The starting design was an 83-residue minibinder that lay against its target, a SLOG family protein from Actinomycetes, using mainly its first helix and its N-terminal loop.

Target sequence: MTDTSPPSTYRVLVTGSRDWDDPERVRFELNSIYDALISPGQTMTVVHGACPTGADRHAHQWCADRQRFGGPVIEEQHPATWLTHSRAAGPLRNKHMVDLGADLCLAFIRAGSRGATHCARLAEAADIPIRRYTA

Starting binder sequence: QPNSYNKPKTLGEHIDLFKQYLDILGLEDDPELQKIAKKLIEEYKKNPGRIVDFGPDKPYPPILKTKEEVLDYYKRLLEKVEQ

Backbone model:
């Protein structure tokens, strides 16, 4: 890219249950957004909490696949700092992600998951458009 | 930006992943796992930048679904660190 202007980026916040077990649904929804945004110079930034399991892991794999083939995808990982914050680590990370802002939130939530709903509630309170998927 | 899905290099990164599994599985108050966590934190405090090559190359992070899997995995980390 020879253009030195900052590229526009469409920010998608992915949140979800750490036991979300349908990676194809995550990939499908991210592909749908990606395909709708194809313009020269436009990038898609996927923001997630970097959990070792669940929707975050699925979003990571999707980002890696797109980047491997040169797709204009930026992955923005926000791991919690469990060593220093213990039980507050997840909520603090969620608030930080939402405070950075997003154009859209995708929430992949299994019934009964309390942790996954916290980030979605924060996004909703911040007036981030949200799409919810349940399994 | 650091990639949380690469194999951890430092003991601190390994402990962060351990604590994440404790939260995921609801095992934060399990006395067996807390004993291991305390010993790992003691080793971390001796050398916070310590490099520890441990765990599978892929997939990373490992997929640990039960208390027994987490316990086995982090007992092995502790044994390596205490050598």
């Amino acid at each position: 890219m020879t253009d030195t202007s900052p590229p526009s980026t469409y920010r998608v916040l992915v949140t979800g249950s750490r036991d979300w077990d349908d990676p194809e649904r995550v990939r499908f929804e991210l592909n749908s957004i990606y395909d709708a945004l194809i313009s020269p110079g436009q990038t898609m930034t996927v923001v997630h909490g970097a959990c070792p399991t669940g929707a975050d892991r699925h979003a990571h794999q999707w980002c890696a696949d797109r980047q491997r083939f040169g797709g204009p995808v930026i992955e923005e990982q926000h791991p919690a700092t469990w060593l220093t914050h213990s039980r507050a680590a997840g909520p603090l990370r969620n608030k930080h992600m939402v405070d950075l802002g997003a154009d859209l939130c995708l929430a992949f939530i299994r019934a009964g998951s309390r942790g996954a709903t916290h980030c979605a509630r924060l996004a909703e309170a911040a007036d981030i458009p949200i799409r919810r998927y349940t399994a | 930006q650091p990639n949380s899905y690469n194999k951890p290099k430092t003991l601190g990164e390994h402990i962060d992943l351990f604590k994440q599994y404790l939260d995921i599985l609801g095992l934060e108050d399990d006395p067996e796992l807390q004993k291991i966590a305390k010993k790992l934190i003691e080793e971390y405090k001796k050398n916070p930048g310590r490099i520890v090559d441990f765990g599978p190359d892929k997939p990373y992070p490992p997929i640990l679904k039960t208390k027994e899997e987490v316990l086995d995995y982090y007992k092995r980390l502790l044994e390596k660190v205490e050598q």

The structures and binding effects described here were all predicted by computation, and none was measured.

Binder residues L17, Q20, Y21 and I24 of the first helix gathered around target P52, joined by binder P61 from a later loop. Binder I15, D16, K19, Q20, D23 and Y44 covered target W82 and L83. In the N-terminal loop, Q1, N3 and S4 hydrogen-bonded to target Q77, while Y5 nestled among target H48, A50, C51, R57, H60 and Q77. Two salt bridges joined binder D23 to target R18 and binder D29 to target R87. Each round applied its substitutions to the working design, the highest-ranked binder up to that point.

The first round tried Y44S, and the modelled interface deteriorated. The tyrosine had reached from the binder's second helix to target L83, but the much shorter serine made no lasting contact. Binder I15 lost its hold on L83 too, suggesting that the ring supported a small hydrophobic cluster around that leucine.

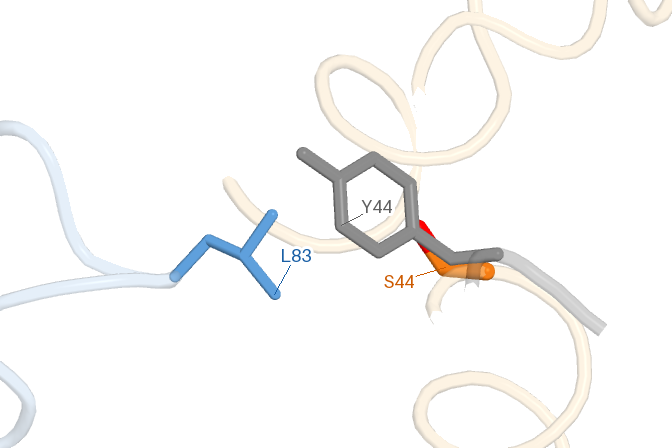
Y44S beside target L83, with the old side chain in gray, the new one in orange and the target's residue in blue. Only one of the repeated predictions is pictured each time, with dashes for its possible hydrogen bonds; the text counts only contacts that most of the models share.

Q1D/S4I, in the N-terminal loop, ranked lower. Binder Q1 had hydrogen-bonded to the backbone of target Q77, and S4 had bonded to Q77 through both backbone and side chain. The variant could not be placed reliably on the target. Losing the serine hydroxyl may have mattered, but the two substitutions cannot be separated.

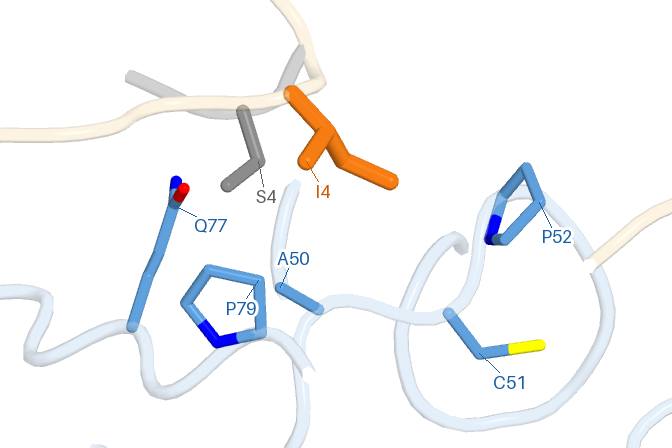
S4I with target A50, C51, P52, Q77 and P79.

Q1N on its own left the ranking essentially unchanged and was not adopted. The shorter amide made no persistent contact, and the binder settled into a different position. Its N3 hydrogen bond and S4 backbone bond to target Q77 disappeared, as did the contact between Y5 and target H48. In exchange, binder N6 met Q77 and binder D16 met target T81, which may have offset the losses.

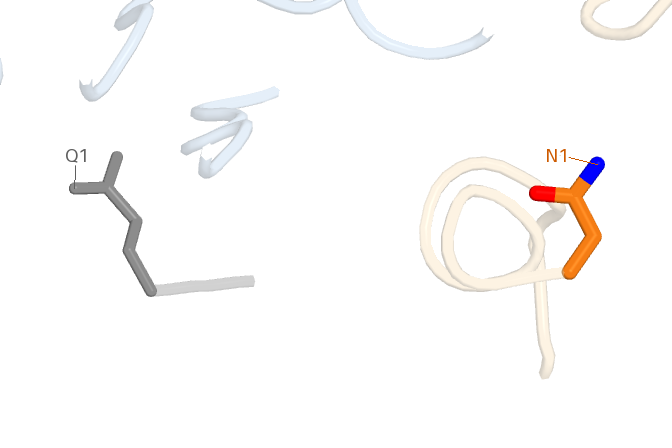
Q1N, with the old binder laid onto the new pose and no target residue near enough to draw.

With Y5P, the design again ranked about level, and the tyrosine was retained. Proline only grazed target Q77, giving up the ring's broad contacts and its hydrogen bond to the backbone of target C51. The binder moved, losing the N3 and S4 backbone bonds to Q77 and the D29 salt bridge to target R87. Meanwhile binder N6 bonded to Q77, and D16 settled against target T81 and W82. The rearrangement apparently compensated for a residue that had looked indispensable.

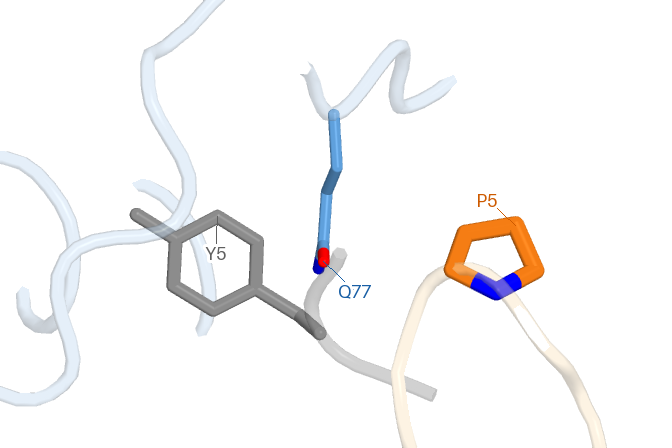
Y5P near target Q77, with the old binder laid onto the new pose.

I24W underperformed in silico. The isoleucine in the first helix had rested against target R18 and P52. Tryptophan touched target R18, D19 and T53 and hydrogen-bonded to T53 and the R18 backbone, but it no longer met P52, and binder Q20 parted from target W82. The new bonds were probably poor payment for disturbing the fit at P52 and W82.

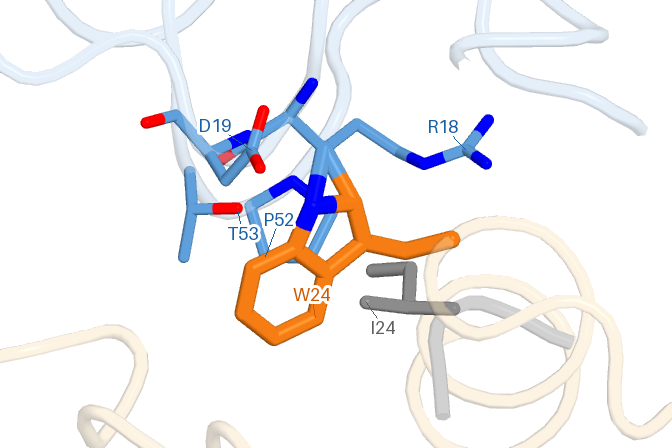
I24W among target R18, D19, P52 and T53.

The next round combined P2A/Q20A, and the model judged the result far less likely to bind. Binder P2 had only brushed target Q77, whereas Q20 had bridged target P52 and W82. No dependable binding arrangement emerged. Alanine is probably too short to span those two rings, although removing the proline could also have loosened the N-terminal loop.

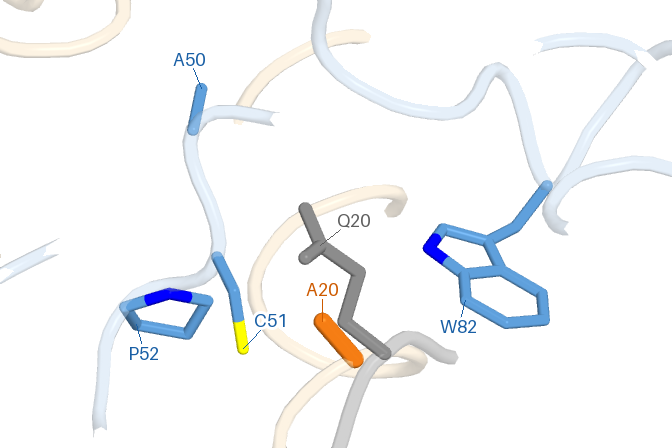
Q20A with target A50, C51, P52 and W82.

P61R was far inferior by the score. The binder's proline had lain against target P52 while its backbone hydrogen-bonded to target R57, and with arginine there the model found no convincing placement. A likely reason is that proline both stiffened the loop and offered a compact nonpolar surface. Arginine does neither, and it would bring a positive charge close to R57.

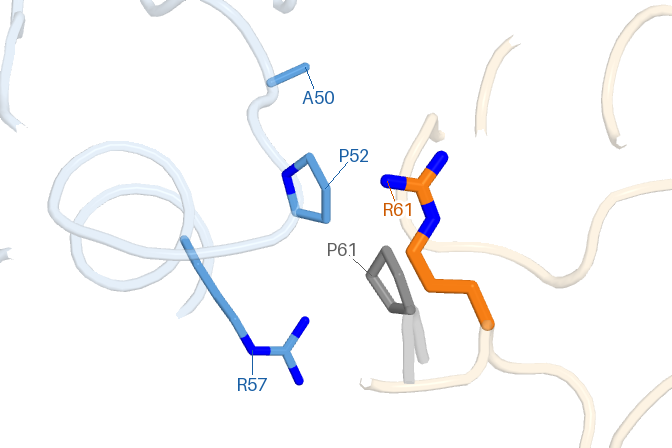
P61R beside target A50, P52 and R57.

The modelled interface deteriorated sharply with L17I/Q20I. Both binder residues had touched target P52, Q20 had also reached target W82, and the variant's position on the target was uncertain. Isoleucine branches close to the backbone, so two of them may have fitted this helix face poorly despite being hydrophobic. Neither substitution was tested alone.

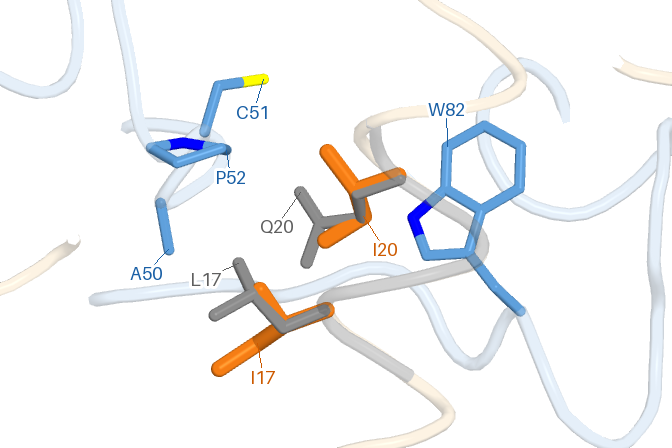
L17I/Q20I with target A50, C51, P52 and W82, the variant laid onto the earlier design's pose.

Y5P/I24L ranked far lower. It replaced both the tyrosine in the target's pocket around H48 and H60 and the isoleucine against target R18 and P52, leaving no well-defined complex. Since Y5P alone had been roughly neutral, the loss points to I24L or to the combination. Perhaps the binder could tolerate a rearranged N-terminal loop only while its helix fitted closely.

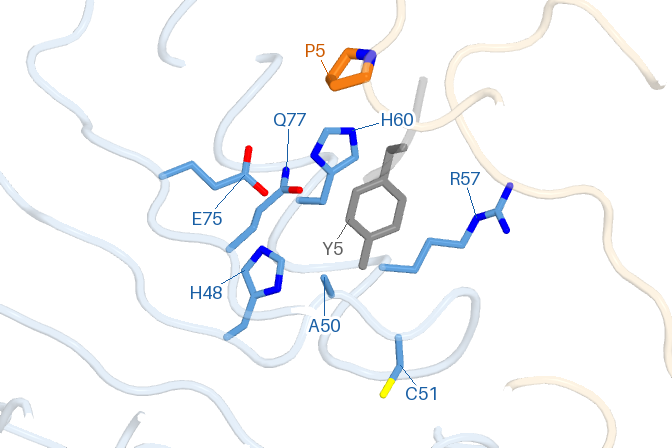
Y5P with target H48, A50, C51, R57, H60, E75 and Q77, the variant laid onto the earlier design's pose.

By the model, D16L made binding less likely. The aspartate in the first helix had hydrogen-bonded to the backbone of target W82 and L83. Leucine cannot make such bonds and found no stable contact, and binder I15 and Y44 both came away from L83. Despite the hydrophobic target side chains nearby, this position seemed to need a polar group facing the backbone.

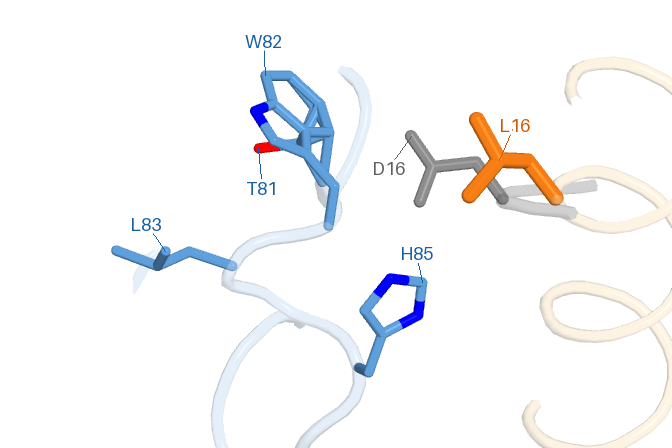
D16L near target T81, W82, L83 and H85.

Y60V also underperformed the working design. This binder loop tyrosine had made only glancing contact with target R57. Valine made no regular contact, although binder I63 now leaned on R57. These small changes do not explain the decline well, and the tyrosine may have been helping to shape its own loop.

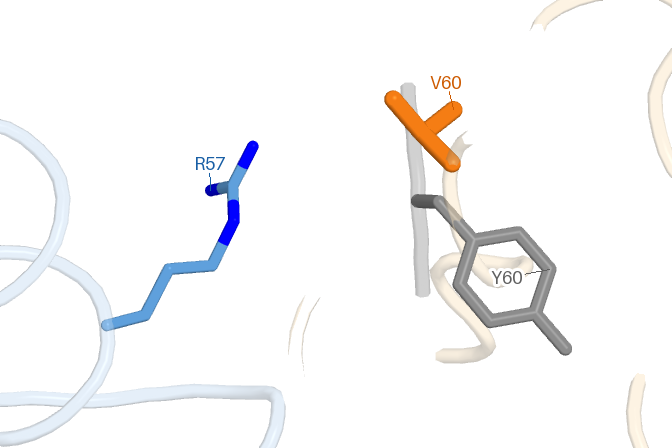
Y60V beside target R57.

Back in the N-terminal loop, N3K proved inferior by the score. The asparagine had hydrogen-bonded to target Q77, and the lysine variant gave no trustworthy complex. A short amide can both donate and accept hydrogen bonds, which plausibly suited the glutamine better than a long, flexible, positively charged side chain did.

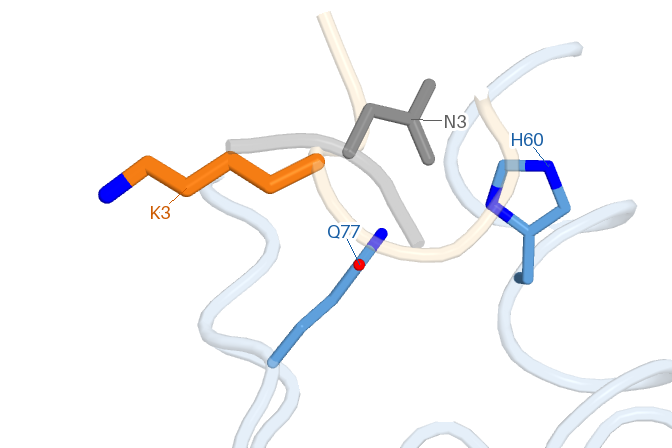
N3K with target H60 and Q77.

Y21I/P61T fell far down the ranking. Binder Y21 and P61 had both pressed against target P52, with the P61 backbone also bonded to target R57, and the model could not settle where the variant sat. The result fits a need for proline at 61, as P61R had suggested, but losing the tyrosine ring may have contributed.

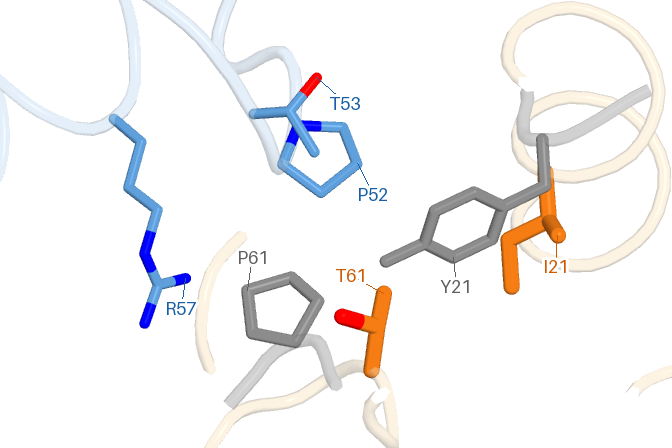
Y21I/P61T around target P52, T53 and R57.

With Q20E/Q34R the modelled interface improved, and this variant became the working design. Glutamate kept the glutamine's contacts with target P52 and W82, adding a hydrogen bond to W82 and a salt bridge to target R93. Elsewhere, binder I63 gained contact with target R57, while Y5 lost its packing against target C51. Position 34, in the binder's second helix, made no consistent target contact before or after. Glutamate, with the reach of glutamine and a complementary charge, is therefore the more obvious explanation, but an indirect contribution from R34 cannot be excluded.

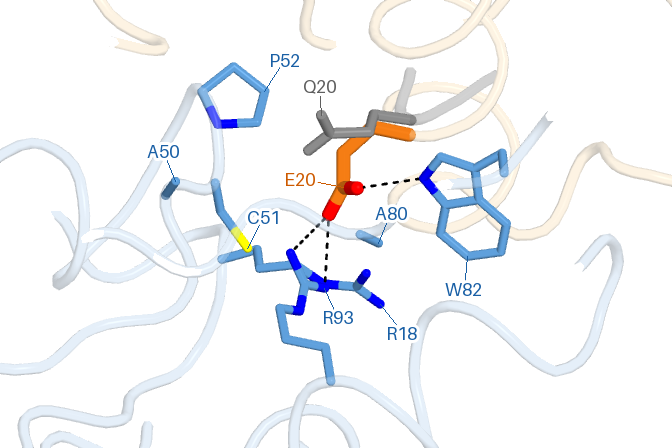
Q20E among target R18, A50, C51, P52, A80, W82 and R93.

D16N, added on top of Q20E/Q34R, ranked higher still and was carried forward. The aspartate had touched target T81 and L83 and bonded to the backbone of W82 and L83. Asparagine kept both bonds, added one to the backbone of target A80, and rested against T81 and W82. Its amide can donate to a backbone carbonyl, which a charged aspartate cannot, and this probably explains the gain. Binder E20 lost its hydrogen bond to W82 and its salt bridge to target R93, so the higher rank did not require them.

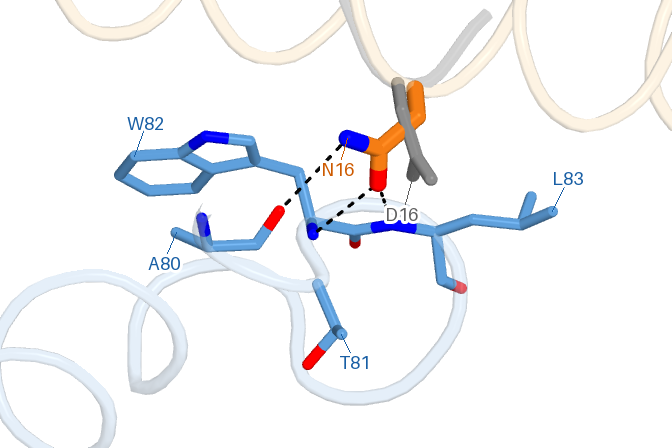
D16N with target A80, T81, W82 and L83.

When D29I was applied to that design, the modelled interface deteriorated. The aspartate, in the loop after the binder's first helix, had formed a salt bridge with target R87, and isoleucine held no contact with the target. Replacing a charge pair with a probably exposed hydrophobic group would account for the loss.

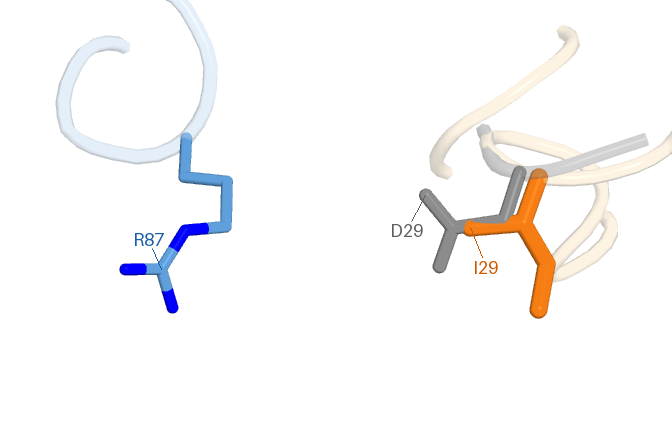
D29I near target R87.

The best design overall was thus D16N/Q20E/Q34R. It far outperformed the starting design in silico, and its interface was predicted with confidence.

Final binder sequence: QPNSYNKPKTLGEHINLFKEYLDILGLEDDPELRKIAKKLIEEYKKNPGRIVDFGPDKPYPPILKTKEEVLDYYKRLLEKVEQ

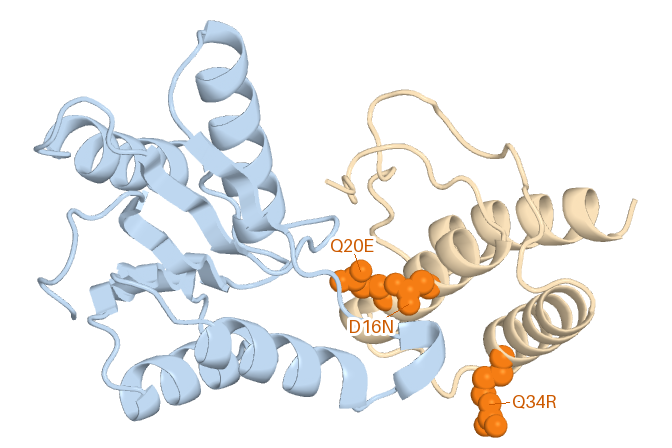
The whole final complex, with the target in pale blue, the binder in pale orange and the side chains that differ from the start as orange spheres.

Taken together, the predictions favor a binder that closely surrounds target P52 and covers target W82 and L83. Binder L17, Y21, I24 and P61 supplied the nonpolar surface around P52, with the best single-substitution evidence for keeping proline at 61 and avoiding tryptophan's bulk at 24. At binder position 20, a long, polar side chain spanning P52 and W82 was favored, with glutamate in the best design, though this position was only ever changed alongside another. Position 16 did best with a small amide able to bond to the target backbone at A80, W82 and L83, while I15 and the large ring of Y44 covered the L83 side chain.

Around that core, the predictions favor acidic binder residues facing the target's arginines, D29 opposite R87 and the untested D23 opposite R18. They also favor keeping tyrosine at binder position 60 and short polar residues at 3 and, less certainly, 4 for target Q77. Binder Y5 made extensive contacts but could be replaced when the rest was left alone. The changes to avoid are hydrophobic replacements for the polar contacts at 16 and 29, long basic side chains at 3 and 61, and smaller side chains at 44 and 60. Every round with a large predicted loss had altered a binder residue touching target P52.